# Tuning a nanobody against a Ktedonobacteraceae HMA domain

The target is a heavy-metal-associated (HMA) domain-containing protein from Ktedonobacteraceae, and the binder is a 114-residue nanobody. All structures and outcomes here are computed, and none has been tested experimentally.

Target sequence: MQETTKLTLPKIGCQGCMNKVTNAITNLPGVEIVQTDVPAKAVVIRYAPEQVTLAQIEGELEKVKHIIGSAEPYTIQA

Starting nanobody: QVQLVETGGGLVQPGGSLRLSCTASGFSVSTYAMTWYRQAPGKQRELVAVIMAFTGKTNYTDSVRGRFTISRDNTKNMVYLQMNSLKPEDTAVYYCNVYDSDSWGQGTQVTVSS

In silico complex, binder last:
């Protein structure tokens, strides 16, 4: 039901960029920001694929001039 | 091993067409924004085209817009660059890559000359 995904966003260069990214992602209902890492240019999100898709997330990021360079499953250790 | 191998380059006359192919191994192109870059002699490598990972939207540098088309085939793990209406200015080594990577393959030479 829920998936956790690490997105790498090459244009992130500072916390200001990261804030724009996380604000854009959270415009979509049902997407949670799990963690961010500005030096690694990464944001880890949690979402339900039946509610929101990675394509929709990519579309919101494009509106703020960011691009998903890559996405990979992220496993949170129990 | 992560690897990207470019093929399909060659010598072509102005106005001609070529289709470049990029074969990826060690990862799936389906979750990456994929790009073509080119580097002419004595110049810096420049971004030519990008295809978005999930929407599939494309963008191009101005000098090739309307002439070049980036596409991908996720089932074959390949990326393509269709180049039409080629000009001498398009002469370069063309590279396929993931977006904003420091790691480059050999590239494929495209030469447009009469």
């Amino acid at each position: 039901m829920q998936e956790t995904t690490k997105l790498t966003l090459p244009k992130i260069g500072c916390q200001g960029c990261m804030n724009k990214v996380t604000n854009a992602i959270t415009n979509l209902p049902g997407v949670e920001i799990v963690q961010t890492d500005v030096p690694a240019k990464a944001v880890v999100i949690r979402y339900a694929p039946e509610q929101v898709t990675l394509a929709q997330i990519e579309g919101e990021l494009e509106k703020v001039k960011h691009i998903i360079g890559s996405a990979e499953p992220y496993t949170i250790q129990a | 091993q992560v690897q990207l191998v470019e093929t399909g380059g060659g010598l072509v006359q102005p106005g001609g067409s070529l289709r470049l192919s990029c074969t990826a191994s060690g990862f799936s192109v389906s979750t990456y924004a994929m790009t073509w870059y080119r580097q002419a002699p004595g110049k810096q490598r420049e971004l030519v085209a990008v295809i978005m990972a999930f929407t599939g939207k494309t963008n191009y540098t101005d000098s090739v817009r309307g002439r070049f088309t980036i596409s991908r085939d996720n089932t074959k793990n390949m990326v393509y660059l269709q180049m039409n209406s080629l000009k001498p200015e398009d002469t370069a080594v063309y590279y396929c890559n993931v977006y904003d990577s420091d790691s480059w393959g050999q590239g494929t030479q495209v030469t447009v000359s009469s």

Numbering runs sequentially along each chain, without an antibody scheme. Mutations are always in the binder, and the parent is the best design so far.

The starting nanobody uses all three CDRs. In CDR1, the backbones of T31 and A33 hydrogen-bond to the target's strand at A71 and G69, while Y32 rests on the intervening S70. CDR2 faces a target helix, whose E58 hydrogen-bonds to the backbone of binder residues 53 to 55. The binder's F54 lies among the target's L54, A55, E58, I68 and A71, and its K57 forms a salt bridge with target E62. In CDR3, Y99 and D100 meet the target's P10, and Y99 joins A33 and M52 against target I67.

## 1. A53→H and F54→R

Relative to the parent, A53→H with F54→R greatly weakens the predicted association. No reliable pose emerges. Arginine puts a charge where phenylalanine meets mostly nonpolar groups, a plausible cost, but histidine also adds bulk next door.

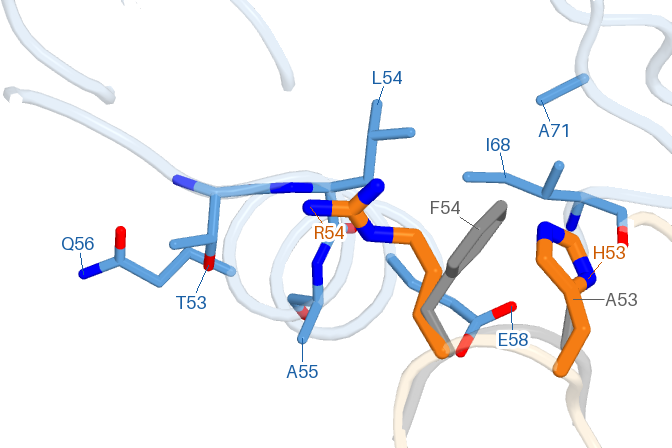
F54→R and A53→H laid onto the parent's pose near target L54, A55, E58, I68 and A71, with old side chains gray, new ones orange and target residues blue. Here and below, any dashes link polar atoms that lie close in one sampled model; the text follows the consensus of the predictions, so the two can differ.

## 2. A53→I and D100→I

For A53→I with D100→I, the computed verdict is favorable. I53 keeps the backbone hydrogen bond to target E58 and now reaches target I68 and S70. I100 retains the contact with target P10 and adds G69. Nearby, the binder's M52 gains target E58, while F54 loses I68. Both isoleucines plausibly bury more nonpolar surface, though their contributions cannot be separated. This variant becomes the parent.

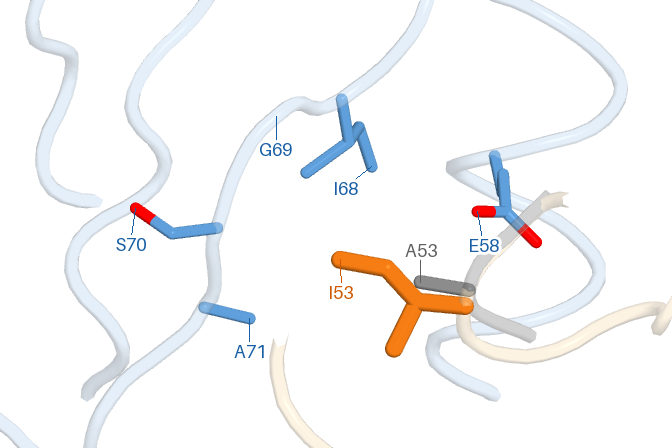
A53→I beside target E58, I68, G69, S70 and A71.

## 3. F54→K

The binder bearing F54→K is predicted to stick far worse than the parent. It cannot be placed with confidence. Lysine presumably cannot replace the ring's broad contact with target L54, A55 and A71, even with the acidic E58 nearby.

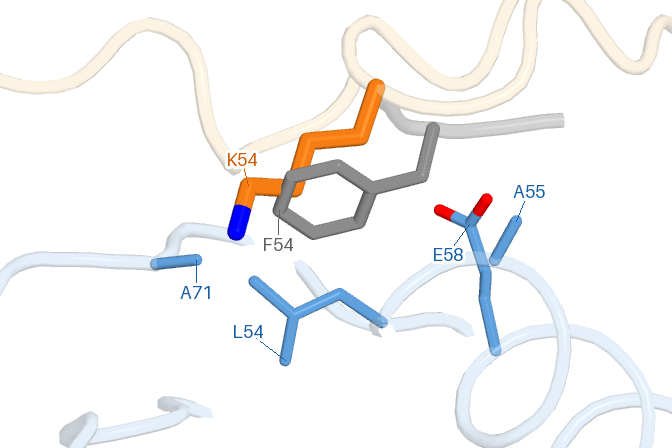
F54→K laid onto the parent's pose by target L54, A55, E58 and A71.

## 4. Y99→N

With Y99→N, the target is expected to find the nanobody a much looser partner. Tyrosine spans the target's P10, I67 and G69, whereas asparagine reaches only I67. A small polar side chain probably leaves too much of this patch uncovered.

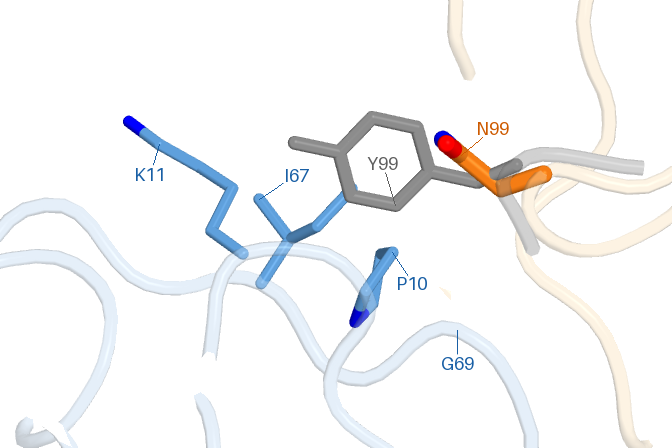
Y99→N near target P10, K11, I67 and G69.

## 5. I53→K and I100→L

Against the parent, I53→K with I100→L sharply weakens the modelled association. The pose is too uncertain to read. Lysine brings charge to the spot beside target I68 and looks more disruptive than leucine near P10, but this pair cannot establish that.

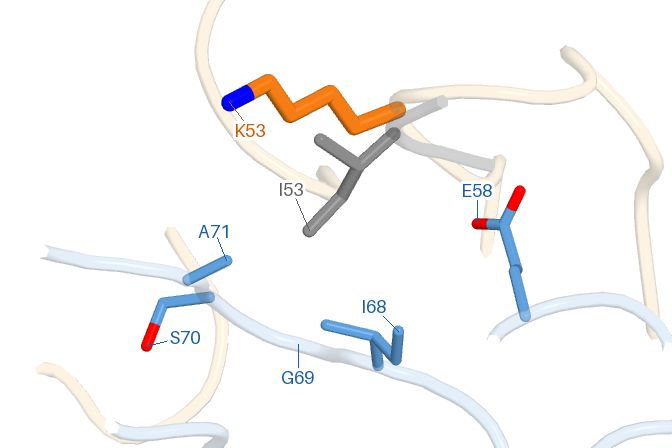
I53→K among target E58, I68, G69, S70 and A71.

## 6. F54→M and Y99→N

Looking at F54→M with Y99→N, the predicted verdict is strongly unfavorable. No dependable complex forms in the model. Both rings are gone, and since Y99→N is already costly alone, we learn little about whether flexible methionine can fill the pocket at target L54 and A55.

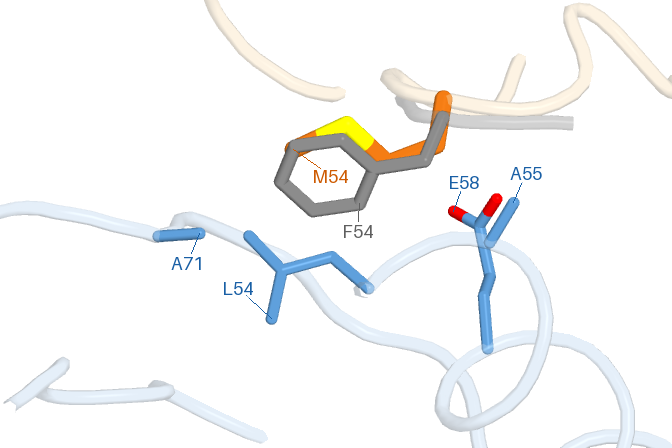
F54→M facing target L54, A55, E58 and A71.

## 7. T31→N and F54→Y

The binder carrying T31→N and F54→Y is predicted to stick about as well as the parent. N31 keeps the backbone hydrogen bond to target A71, and Y54 reproduces the phenylalanine's contacts, although I100 loses target G69. A retained ring and a bond that needs no side chain likely explain the tolerance. The parent stays.

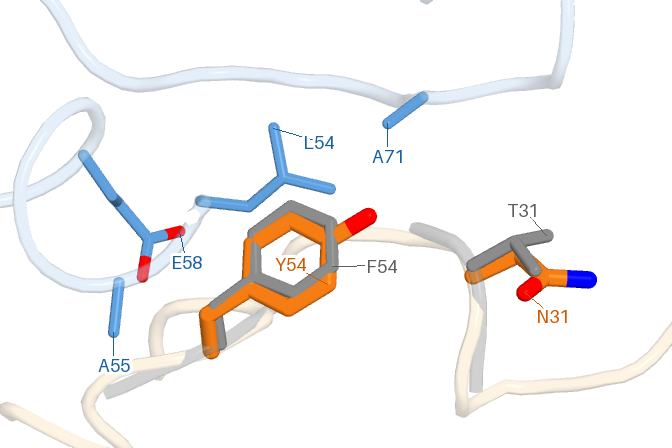
F54→Y and T31→N with target L54, A55, E58 and A71.

## 8. T31→I and Y32→I

Introducing T31→I and Y32→I makes a much looser partner in the prediction. Both positions keep their contacts, with target A71 and S70 respectively, and A33 gains a contact with target G69. However, I53 loses target S70, T55 loses a hydrogen bond to target E58, and I100 leaves target P10. Two branched side chains in CDR1 may shift how the other loops sit.

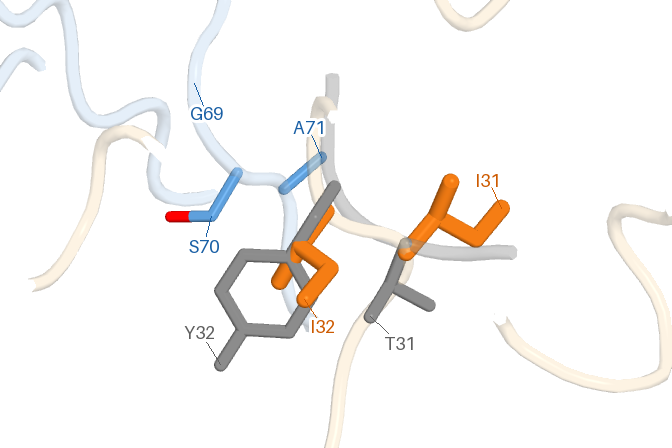
Y32→I and T31→I along target G69, S70 and A71.

## 9. Y99→R

Compared with the parent, Y99→R weakens the computed association. Arginine only grazes the target's P10, I67 and G69, and a new contact between I100 and target T8 does not compensate. The loss is milder than with asparagine, perhaps because the longer chain still offers some cover.

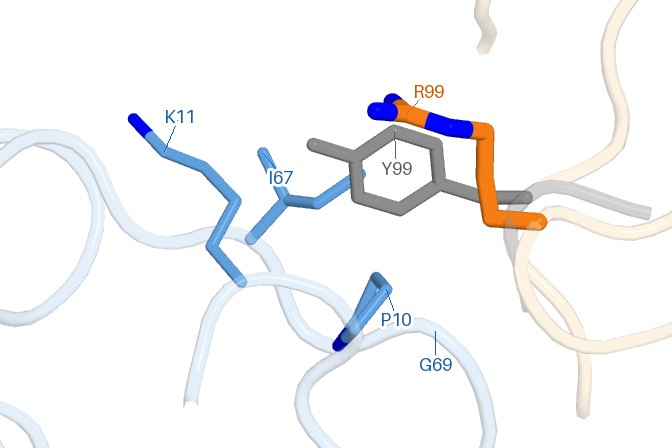
Y99→R by target P10, K11, I67 and G69.

## 10. V50→P and K57→T

For V50→P with K57→T, the modelled verdict is heavily unfavorable. Threonine scarcely reaches target E62, so the salt bridge disappears, and proline loses valine's faint contact with target I67. The binder's M52, T55 and I100 also lose contacts with target E62, E58 and G69 respectively. Either the missing bridge or a proline distorting the start of CDR2 could be responsible.

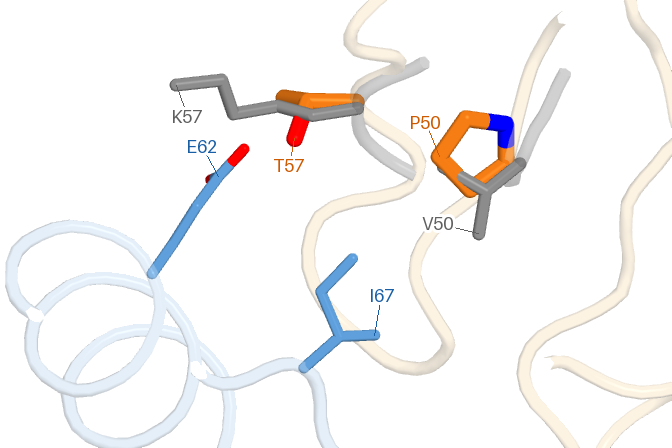
K57→T and V50→P with target E62 and I67.

## 11. F54→V and Y99→L

The binder with F54→V and Y99→L is expected to hold far less well than the parent. Its placement is unresolved. Both replacements are hydrophobic, which suggests that size or flatness matters at one or both sites.

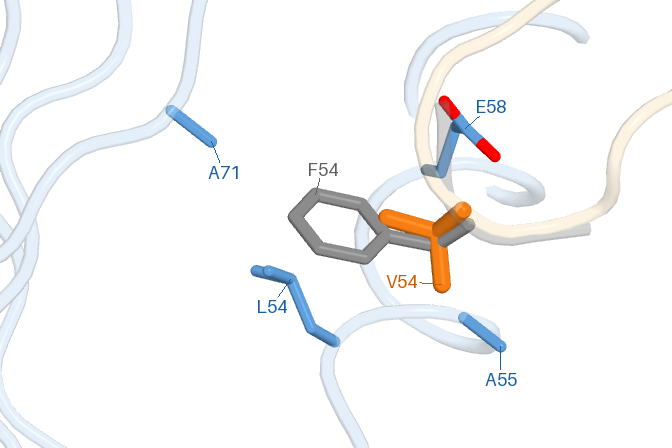
F54→V opposite target L54, A55, E58 and A71.

## 12. Y32→H and I53→N

Given Y32→H and I53→N, the target is predicted to find a far looser partner. No trustworthy pose results. Both original side chains lie against target S70, and more polar replacements may cover that stretch poorly.

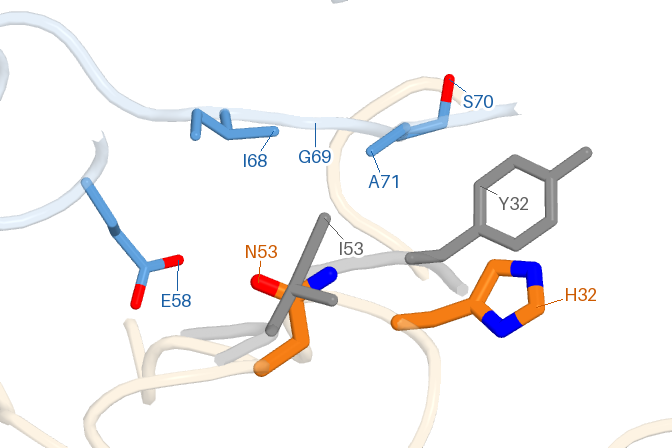
I53→N and Y32→H around target E58, I68, G69, S70 and A71.

## 13. K57→H

Relative to the parent, K57→H strengthens the predicted association. A hydrogen bond to target E62 replaces the salt bridge, and I100 loses target G69. The contacts alone do not explain the gain, though histidine may cost less to immobilize than a flexible lysine. This variant becomes the parent, carrying I53, H57 and I100.

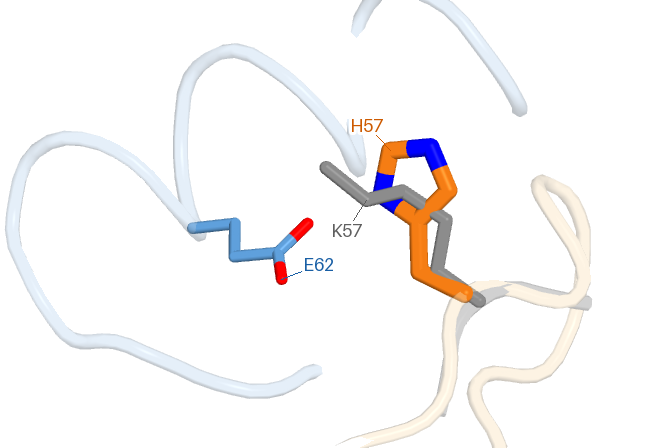
K57→H next to target E62.

## 14. A33→I

Looking at A33→I, the computed verdict is strongly unfavorable. I33 keeps the backbone hydrogen bond to target G69 and now presses against that residue, while Y32 gains a hydrogen bond to target E72. But Y99 trades target I67 for T8 and G69, and I100 loses target P10. The extra bulk seems to push CDR3 out of place, so new contacts come at the expense of established ones.

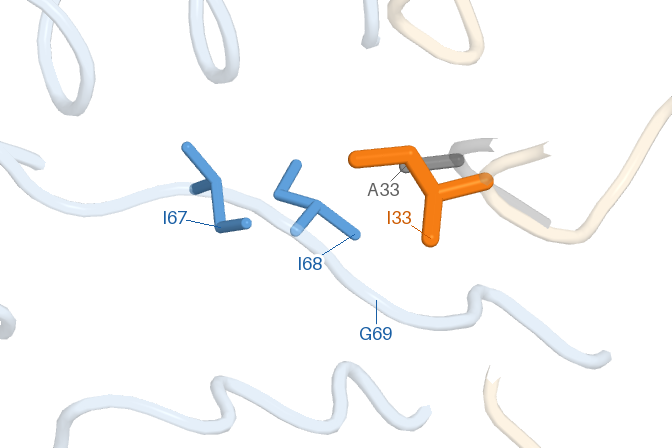
A33→I beside target I67, I68 and G69.

## 15. T31→V and F54→E

The binder bearing T31→V and F54→E is predicted to stick much worse than the parent. The model settles on no convincing pose. Glutamate is the likelier cause, since it removes the ring and puts a negative charge near target E58, but valine is not tested alone.

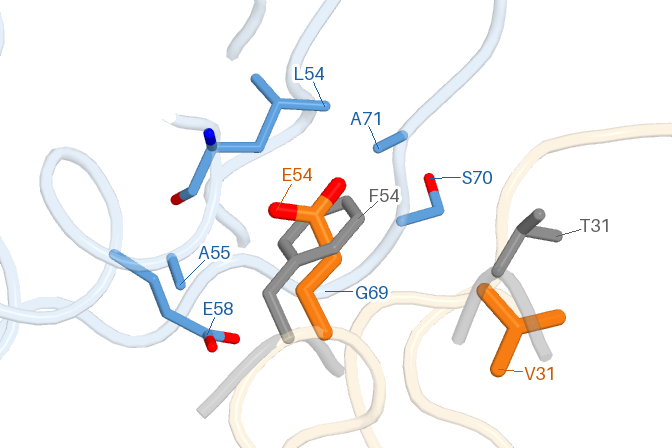
F54→E and T31→V laid onto the parent's pose by target L54, A55, E58, G69, S70 and A71.

## 16. I53→L and Y99→W

With I53→L and Y99→W, the target is expected to find a much looser partner. L53 keeps target E58 and S70 but gives up I68, which F54 picks up. W99 still meets target P10 and I67, yet T31 loses its backbone hydrogen bond to target A71. Either change in shape could be loosening the pairing along the strand.

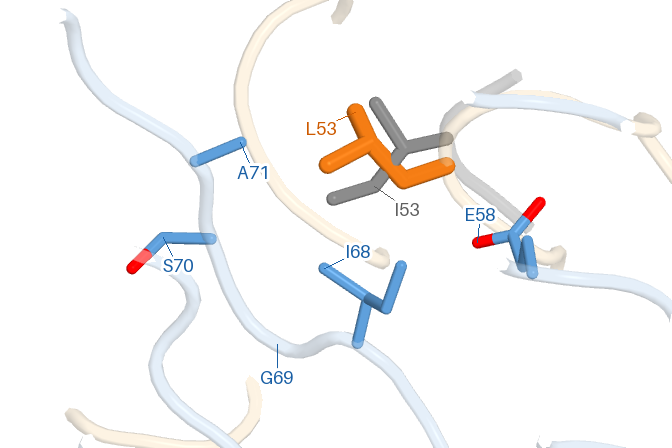
I53→L near target E58, I68, G69, S70 and A71.

## 17. Y32→H and I53→S

Against the parent, Y32→H with I53→S greatly weakens the modelled association. H32 still touches target S70. S53 keeps the backbone bond to target E58 but exchanges isoleucine's contacts with target I68 and S70 for a hydrogen bond to the I68 backbone. That bond may be poor payment for the lost nonpolar surface, though histidine could also contribute.

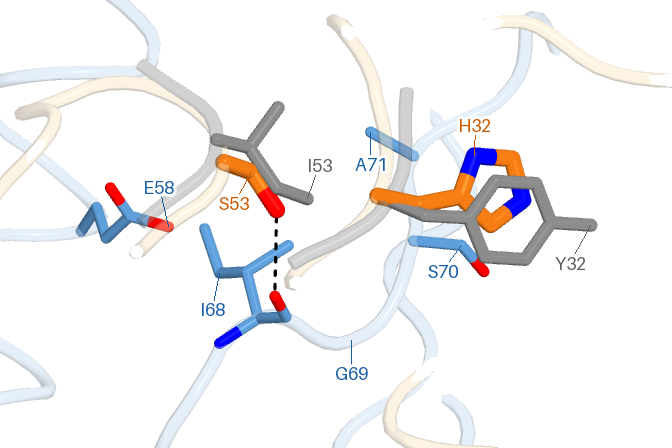
I53→S and Y32→H with target E58, I68, G69, S70 and A71.

## 18. I53→K

For I53→K alone, the predicted verdict is strongly unfavorable. The binder has no well-defined placement. Lysine is thus damaging without the I100→L that accompanied it in variant 5, probably because the niche by target I68 and S70 accommodates a long, charged side chain poorly.

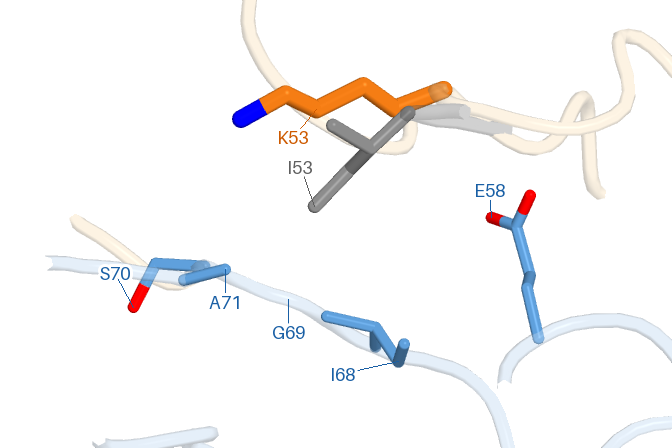
I53→K facing target E58, I68, G69, S70 and A71.

## The final design and what the target wants

The best design is variant 13, which carries A53→I, K57→H and D100→I. It is predicted to bind far better than the start, with a confidently modelled interface.

Final nanobody: QVQLVETGGGLVQPGGSLRLSCTASGFSVSTYAMTWYRQAPGKQRELVAVIMIFTGHTNYTDSVRGRFTISRDNTKNMVYLQMNSLKPEDTAVYYCNVYISDSWGQGTQVTVSS

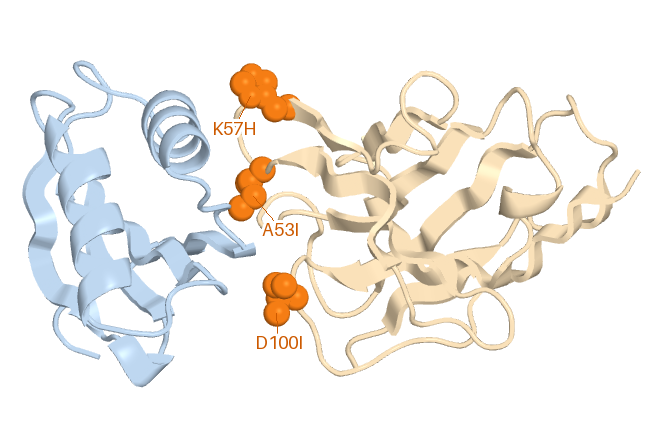
The whole final complex, with the target pale blue, the binder pale orange and side chains that differ from the start as orange spheres.

The predictions favor a binder that pairs its CDR1 backbone with the target's G69 and A71 and presents its CDR2 backbone to target E58. Binder position 33 does better with alanine than with bulkier isoleucine. Position 31 appears to tolerate asparagine, and tyrosine is the safest choice at 32, although its replacements are only tested in pairs.

Around those hydrogen bonds, the predictions favor well-fitted, mostly nonpolar side chains. Binder position 54 suits phenylalanine or tyrosine against the target's helix, and position 99 suits tyrosine over target P10 and I67. Isoleucines at 53 and 100 help as a pair, and histidine at 57 is preferred to lysine opposite target E62. The changes to avoid are lysine at 53 or 54, asparagine or arginine at 99, and added bulk that displaces neighboring loops.